The target is NAD(P)H-quinone oxidoreductase subunit J from Prochlorococcus marinus: MNEETQTSELTNTDQGPQIEPGPISKWLNQKGLIHKLLEPDEIGIENLGVDPQQLFKIVSELKMNGFNYLQCQGGYDEGPGLSLVCFYHLMEMKDFNEGDKPREVRLKVFLDRNGSLRVPSLYKLFRGCDWQERETYDMFGINFDGHPHPKRLLMPEDWRGWPLRKDYIQPDFYEMQDAY

The starting binder is a nanobody, numbered sequentially along its chain: EVQLVESGGGLVQPGGSLRLSCAASGRDFSDDDMAWYRQAPGKGRELVAGIYFSGVTVYADSVKGRFTISRDNAKNTLYLQMNSLRPEDTAVYYCVAEVEDDDDDDPYSSRGTDYWGQGTLVTVSS

Every structure and outcome here comes from computational prediction, not from experiment.

## Mutant 1: positions 52 and 53

Phenylalanine in place of Tyr52 and tryptophan in place of Phe53, both in the binder's CDR2, give a large predicted loss. In the starting baseline, Tyr52 hydrogen-bonds to the backbone of target Ser60 and Met64, while Phe53 lies against target Lys124, Leu125 and Arg127. Phenylalanine lacks the bonding hydroxyl, but the mutant cannot be placed reliably, so the cause is uncertain.

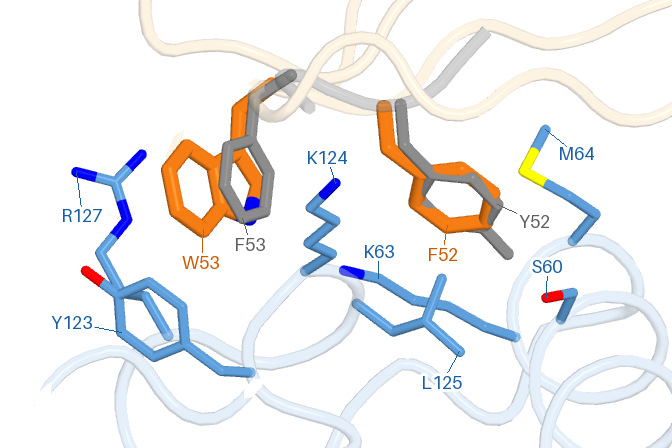
Phe52 and Trp53 (orange) and the side chains they replace (gray), with target residues including Ser60, Met64 and Arg127 (blue). The close-ups each come from a single predicted structure, whose polar contacts are dashed; only those that persist from model to model count as bonds in the text.

## Mutant 2: positions 102 and 112

In CDR3, tyrosine in place of Asp102 with phenylalanine in place of Gly112 is strongly favored by the calculation. Neither original residue touches the target consistently, nor does Tyr102. Phe112, however, reaches target Asn68 and Met93, suggesting that its ring buries surface glycine cannot. Both substitutions enter the baseline.

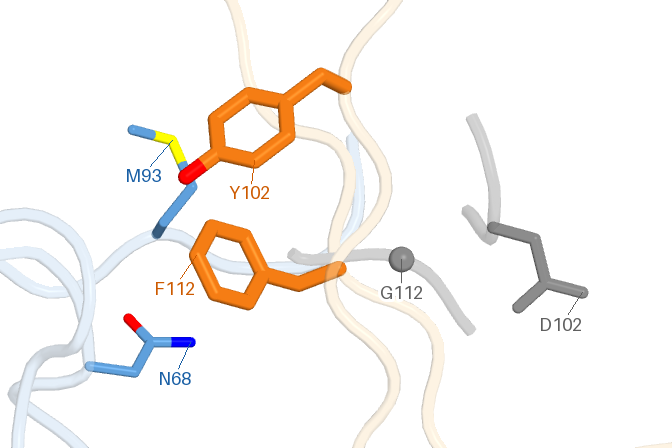
Phenylalanine at 112 and tyrosine at 102, with target Asn68 and Met93.

## Mutant 3: positions 33 and 58

Glutamate in place of Asp33 and lysine in place of Val58 are computed to be highly unfavorable. Asp33, in CDR1, forms a salt bridge with target Lys63, and Val58 rests on target Ser60 and Met64. No dependable complex emerges; a longer acid may misalign the bridge, or a charge may suit the methionine surface poorly.

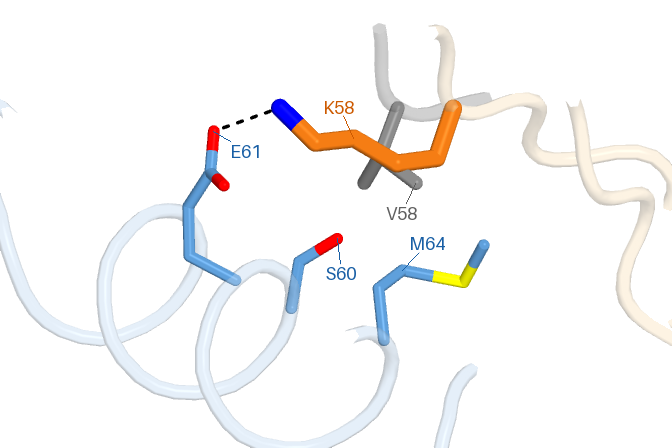
Lysine in place of Val58, with target Ser60, Glu61 and Met64.

## Mutant 4: positions 53 and 111

With arginine in place of Phe53 and lysine in place of Arg111, the predicted loss is large. Binder Arg111 has no stable contact in this baseline, whereas Phe53 meets target Lys124 and Arg127. Another positive charge there could be repelled, though the mutant's binding mode is unresolved.

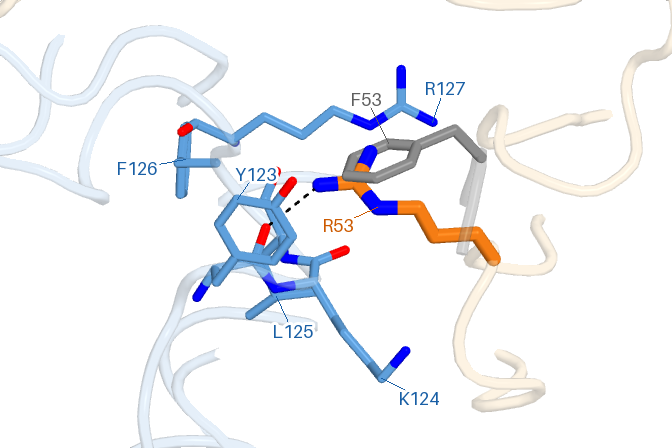
Arginine in place of Phe53, with target Tyr123 through Arg127.

## Mutant 5: positions 50 and 112

Tryptophan in place of Gly50 with leucine in place of Phe112 is strongly disfavored. Gly50, in CDR2, only grazes target Met64, yet there may be no room for an indole. Leucine may also cover target Asn68 and Met93 less well than a flat ring. Without a trustworthy model, both ideas are conjecture.

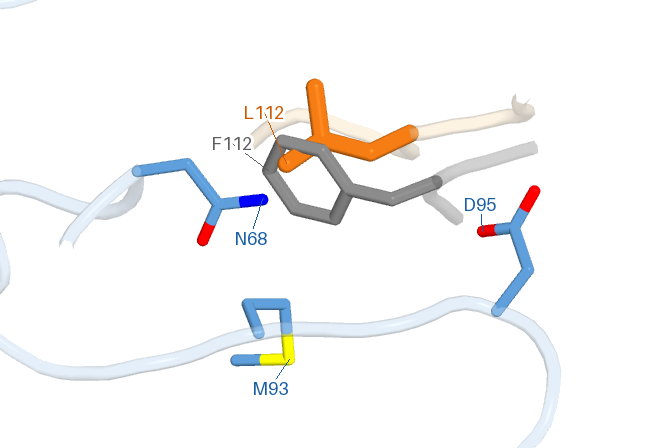
Leucine in place of Phe112, with target Asn68, Met93 and Asp95.

## Mutant 6: positions 53 and 112

Leucine in place of Phe53 and tyrosine in place of Phe112 bring a large predicted loss. Both baseline rings contact the target, the first around Leu125 and the second at Asn68 and Met93. Less packing surface or an awkward hydroxyl could be responsible, but no convincing arrangement is found.

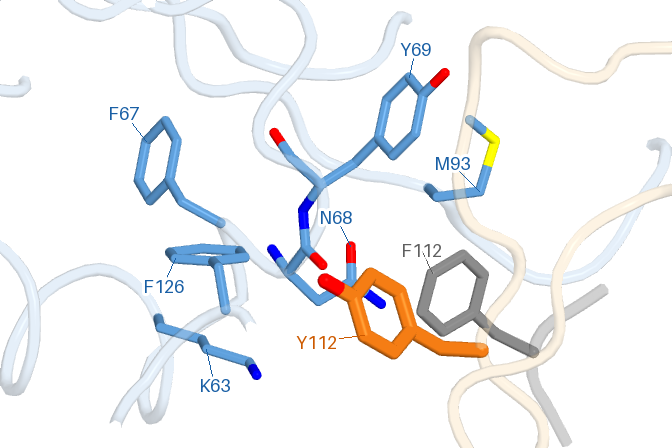
Tyrosine in place of Phe112, overlaid on the baseline's pose, with target residues including Asn68, Tyr69 and Met93.

## Mutant 7: positions 33 and 54

Proline in place of Asp33 plus valine in place of Ser54 is computed to be very unfavorable. Proline cannot keep the salt bridge to target Lys63, and valine lacks the hydroxyl suited to serine's hydrogen bond with the target's Lys124 backbone. Either could matter, although the mutant's placement is uncertain.

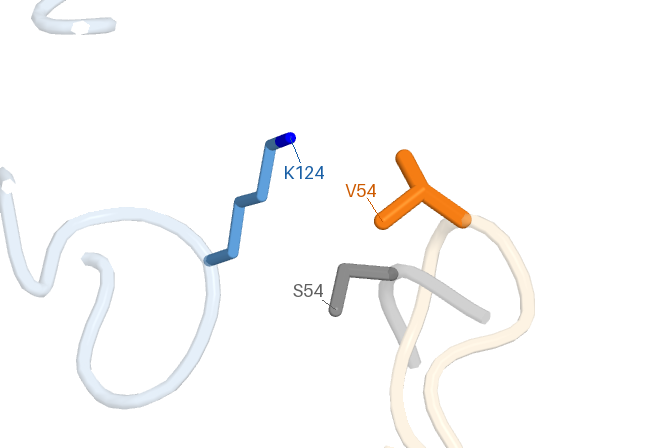
Valine in place of Ser54, with target Lys124.

## Mutant 8: positions 52 and 53

Valine in place of Tyr52 and tryptophan in place of Phe53 yield a predicted gain. Val52 gives up tyrosine's hydrogen bonds but still touches target Lys63 and Leu125. Trp53 trades target Leu125 for Tyr123, and binder Glu98 settles against target Asn68. This becomes the baseline.

Those hydrogen bonds therefore seem dispensable here. Mutant 1 also carries Trp53, but differs at position 52 and in CDR3, so the contrast isolates no single cause.

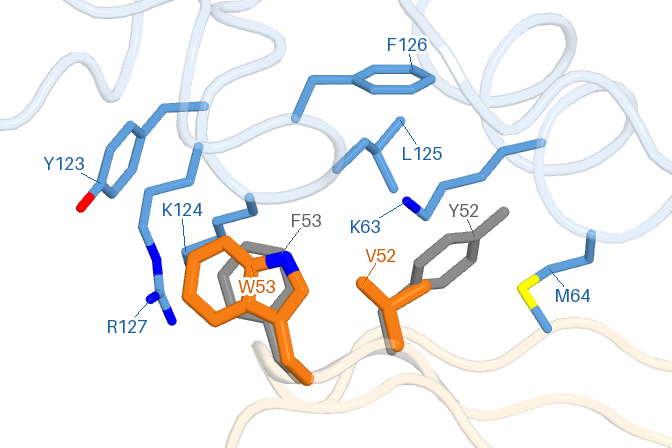
Valine at 52 and tryptophan at 53, with target Lys63, Met64 and Tyr123 through Arg127.

## Mutant 9: positions 53 and 56

Phenylalanine in place of Trp53, together with tyrosine in place of Val56, is heavily disfavored by the calculation. The ring at 53 returns from target Tyr123 to Leu125. Tyr56 leaves valine's hydrophobic partners, target Phe56 and Leu125, for Ser60, and binder Glu98 loses its hold on target Asn68. Poorer nonpolar packing is a plausible contributor.

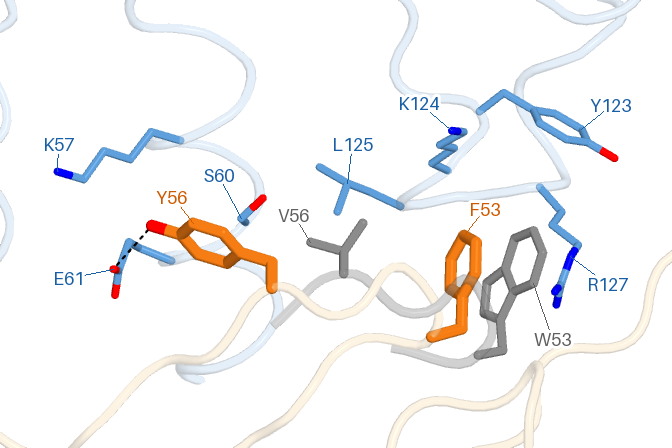
Phenylalanine at 53 and tyrosine at 56, with target residues including Ser60, Tyr123 and Leu125.

## Mutant 10: positions 52 and 98

Tyrosine in place of Val52 and methionine in place of Glu98 are computed to be favorable. Tyr52 recovers its packing and hydrogen bonds at target Ser60 and Met64. In CDR3, Met98 exchanges glutamate's hydrogen bond to target Asn68 for nonpolar contact with Met64. The pair probably encloses that target methionine better, and both join the baseline.

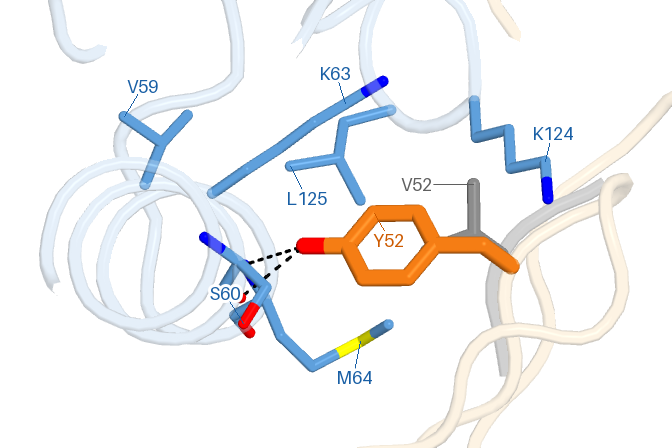
Tyrosine in place of Val52, with target residues including Ser60, Lys63, Met64 and Leu125.

## Mutant 11: positions 56 and 112

For tryptophan in place of Val56 and tyrosine in place of Phe112, the result is a predicted loss. Trp56 keeps target Phe56 and hydrogen-bonds to Ser60, but leaves Lys124 and Leu125. Tyr112 retains target Asn68 and Tyr69 but loses Met93, and binder Asp31 loses a salt bridge to target Arg127. New contacts, including a hydrogen bond from binder Tyr37, apparently fail to compensate.

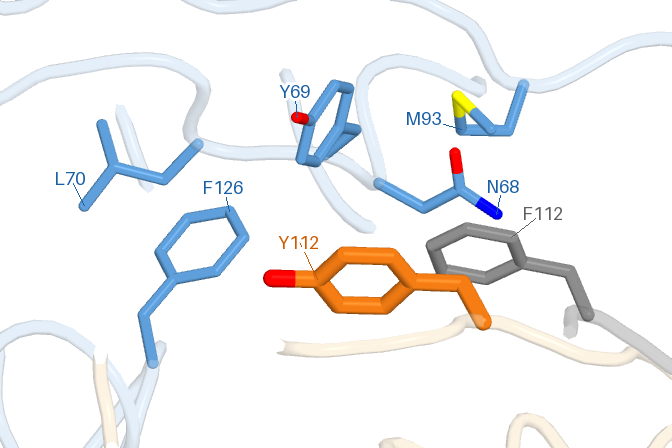
Tyrosine in place of Phe112, with target residues including Asn68, Tyr69 and Met93.

## Mutant 12: positions 51 and 108

Valine in place of Ile51 and arginine in place of Tyr108 leave the prediction essentially unchanged. Either side chain at 51 merely brushes target Met64, and Arg108 gives up only a glancing contact with target Tyr69. Both positions appear peripheral, and the baseline stays.

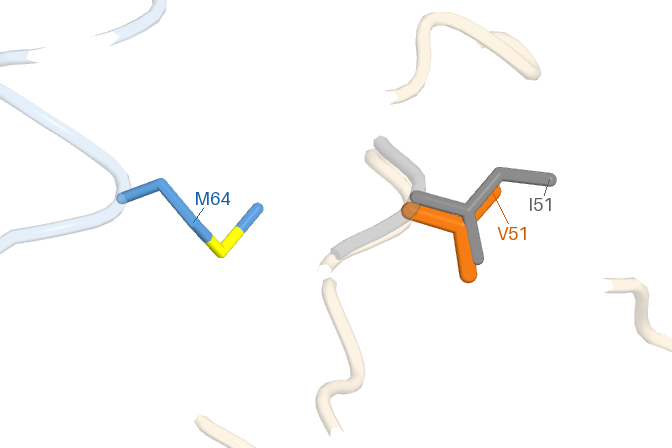
Valine in place of Ile51, with target Met64.

## Mutant 13: positions 54 and 110

Threonine in place of Ser54 with glycine in place of Ser110 produces a large predicted loss. Their own contacts do not explain it: Thr54 keeps the hydrogen bond to target Lys124, and position 110 has no consistent partner either way. Elsewhere, binder Val56 loses target Lys124 and Leu125, which may outweigh new salt bridges to target Lys31 and Lys63.

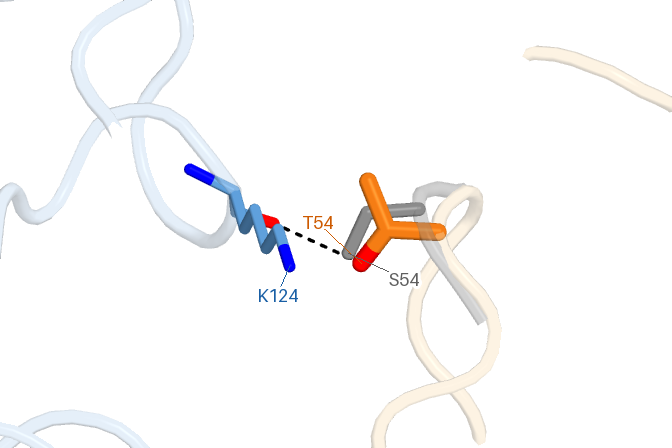
Threonine in place of Ser54, with target Lys124.

## Mutant 14: positions 53 and 54

Asparagine in place of Trp53 and histidine in place of Ser54 are strongly disfavored. Where tryptophan spans target Tyr123, Lys124 and Arg127, asparagine scarcely reaches Lys124. His54 touches target Phe56 and Lys124 but loses serine's hydrogen bond. The binder shifts, plausibly because its grip on this target loop loosens.

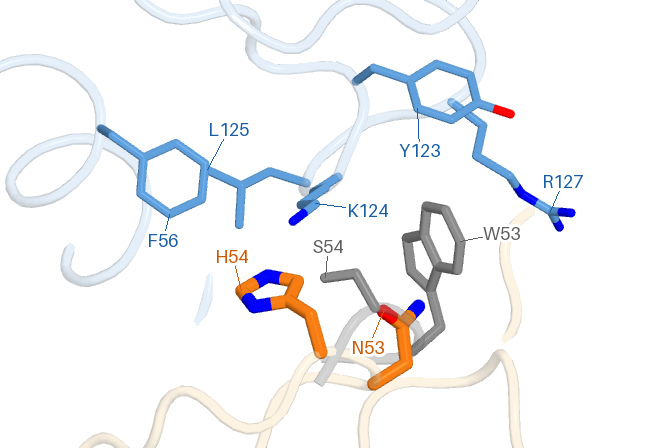
Asparagine at 53 and histidine at 54, with target residues including Phe56, Lys124 and Arg127.

## Mutant 15: positions 53 and 56

Tyrosine in place of both Trp53 and Val56 is computed to be about neutral. Tyr53 stays against target Lys124 and Arg127 and hydrogen-bonds to the Tyr123 backbone. Tyr56 exchanges target Lys124 and Leu125 for Ser60 but, unlike in mutant 9, keeps target Phe56. These changes may offset one another, and the baseline is retained.

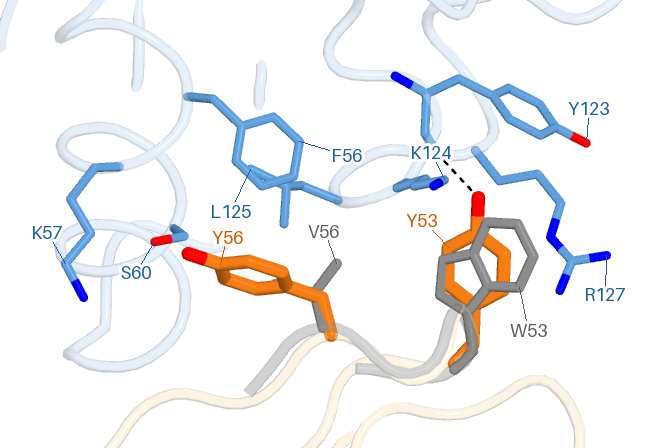
Tyrosines at 53 and 56, with target residues including Phe56, Ser60, Tyr123 and Arg127.

## What the predictions favor

Mutant 10 is the best design overall, a large predicted gain over the start, from which it differs by Trp53, Met98, Tyr102 and Phe112: EVQLVESGGGLVQPGGSLRLSCAASGRDFSDDDMAWYRQAPGKGRELVAGIYWSGVTVYADSVKGRFTISRDNAKNTLYLQMNSLRPEDTAVYYCVAMVEDYDDDDPYSSRFTDYWGQGTLVTVSS

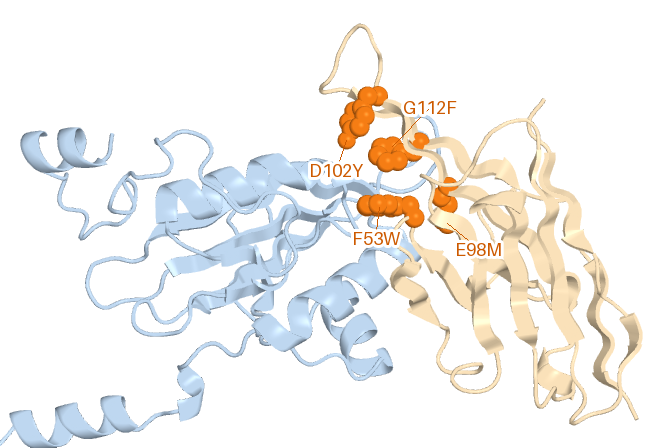
The final complex, with the target pale blue, the binder pale orange and side chains that differ from the start as orange spheres.

Because substitutions come in pairs, individual preferences are inferences. Against the target helix bearing Ser60, Lys63 and Met64, the predictions favor a binder with Tyr52, nonpolar Leu47, Val58 and Met98, and Asp33 for a salt bridge. Along target Tyr123 to Arg127, they favor an aromatic at binder position 53, a small hydrogen-bonding Ser54, a compact Val56 and an acidic Asp31. In CDR3, they favor Phe112 over target Asn68, Tyr69 and Met93.

They disfavor mutants that carry a nonaromatic residue at 53, lysine at 58 or tryptophan at 50, or that replace Asp33, Ser54 or Phe112, even conservatively. A larger side chain at binder position 56 is risky, and its tolerance seems to depend on its neighbors.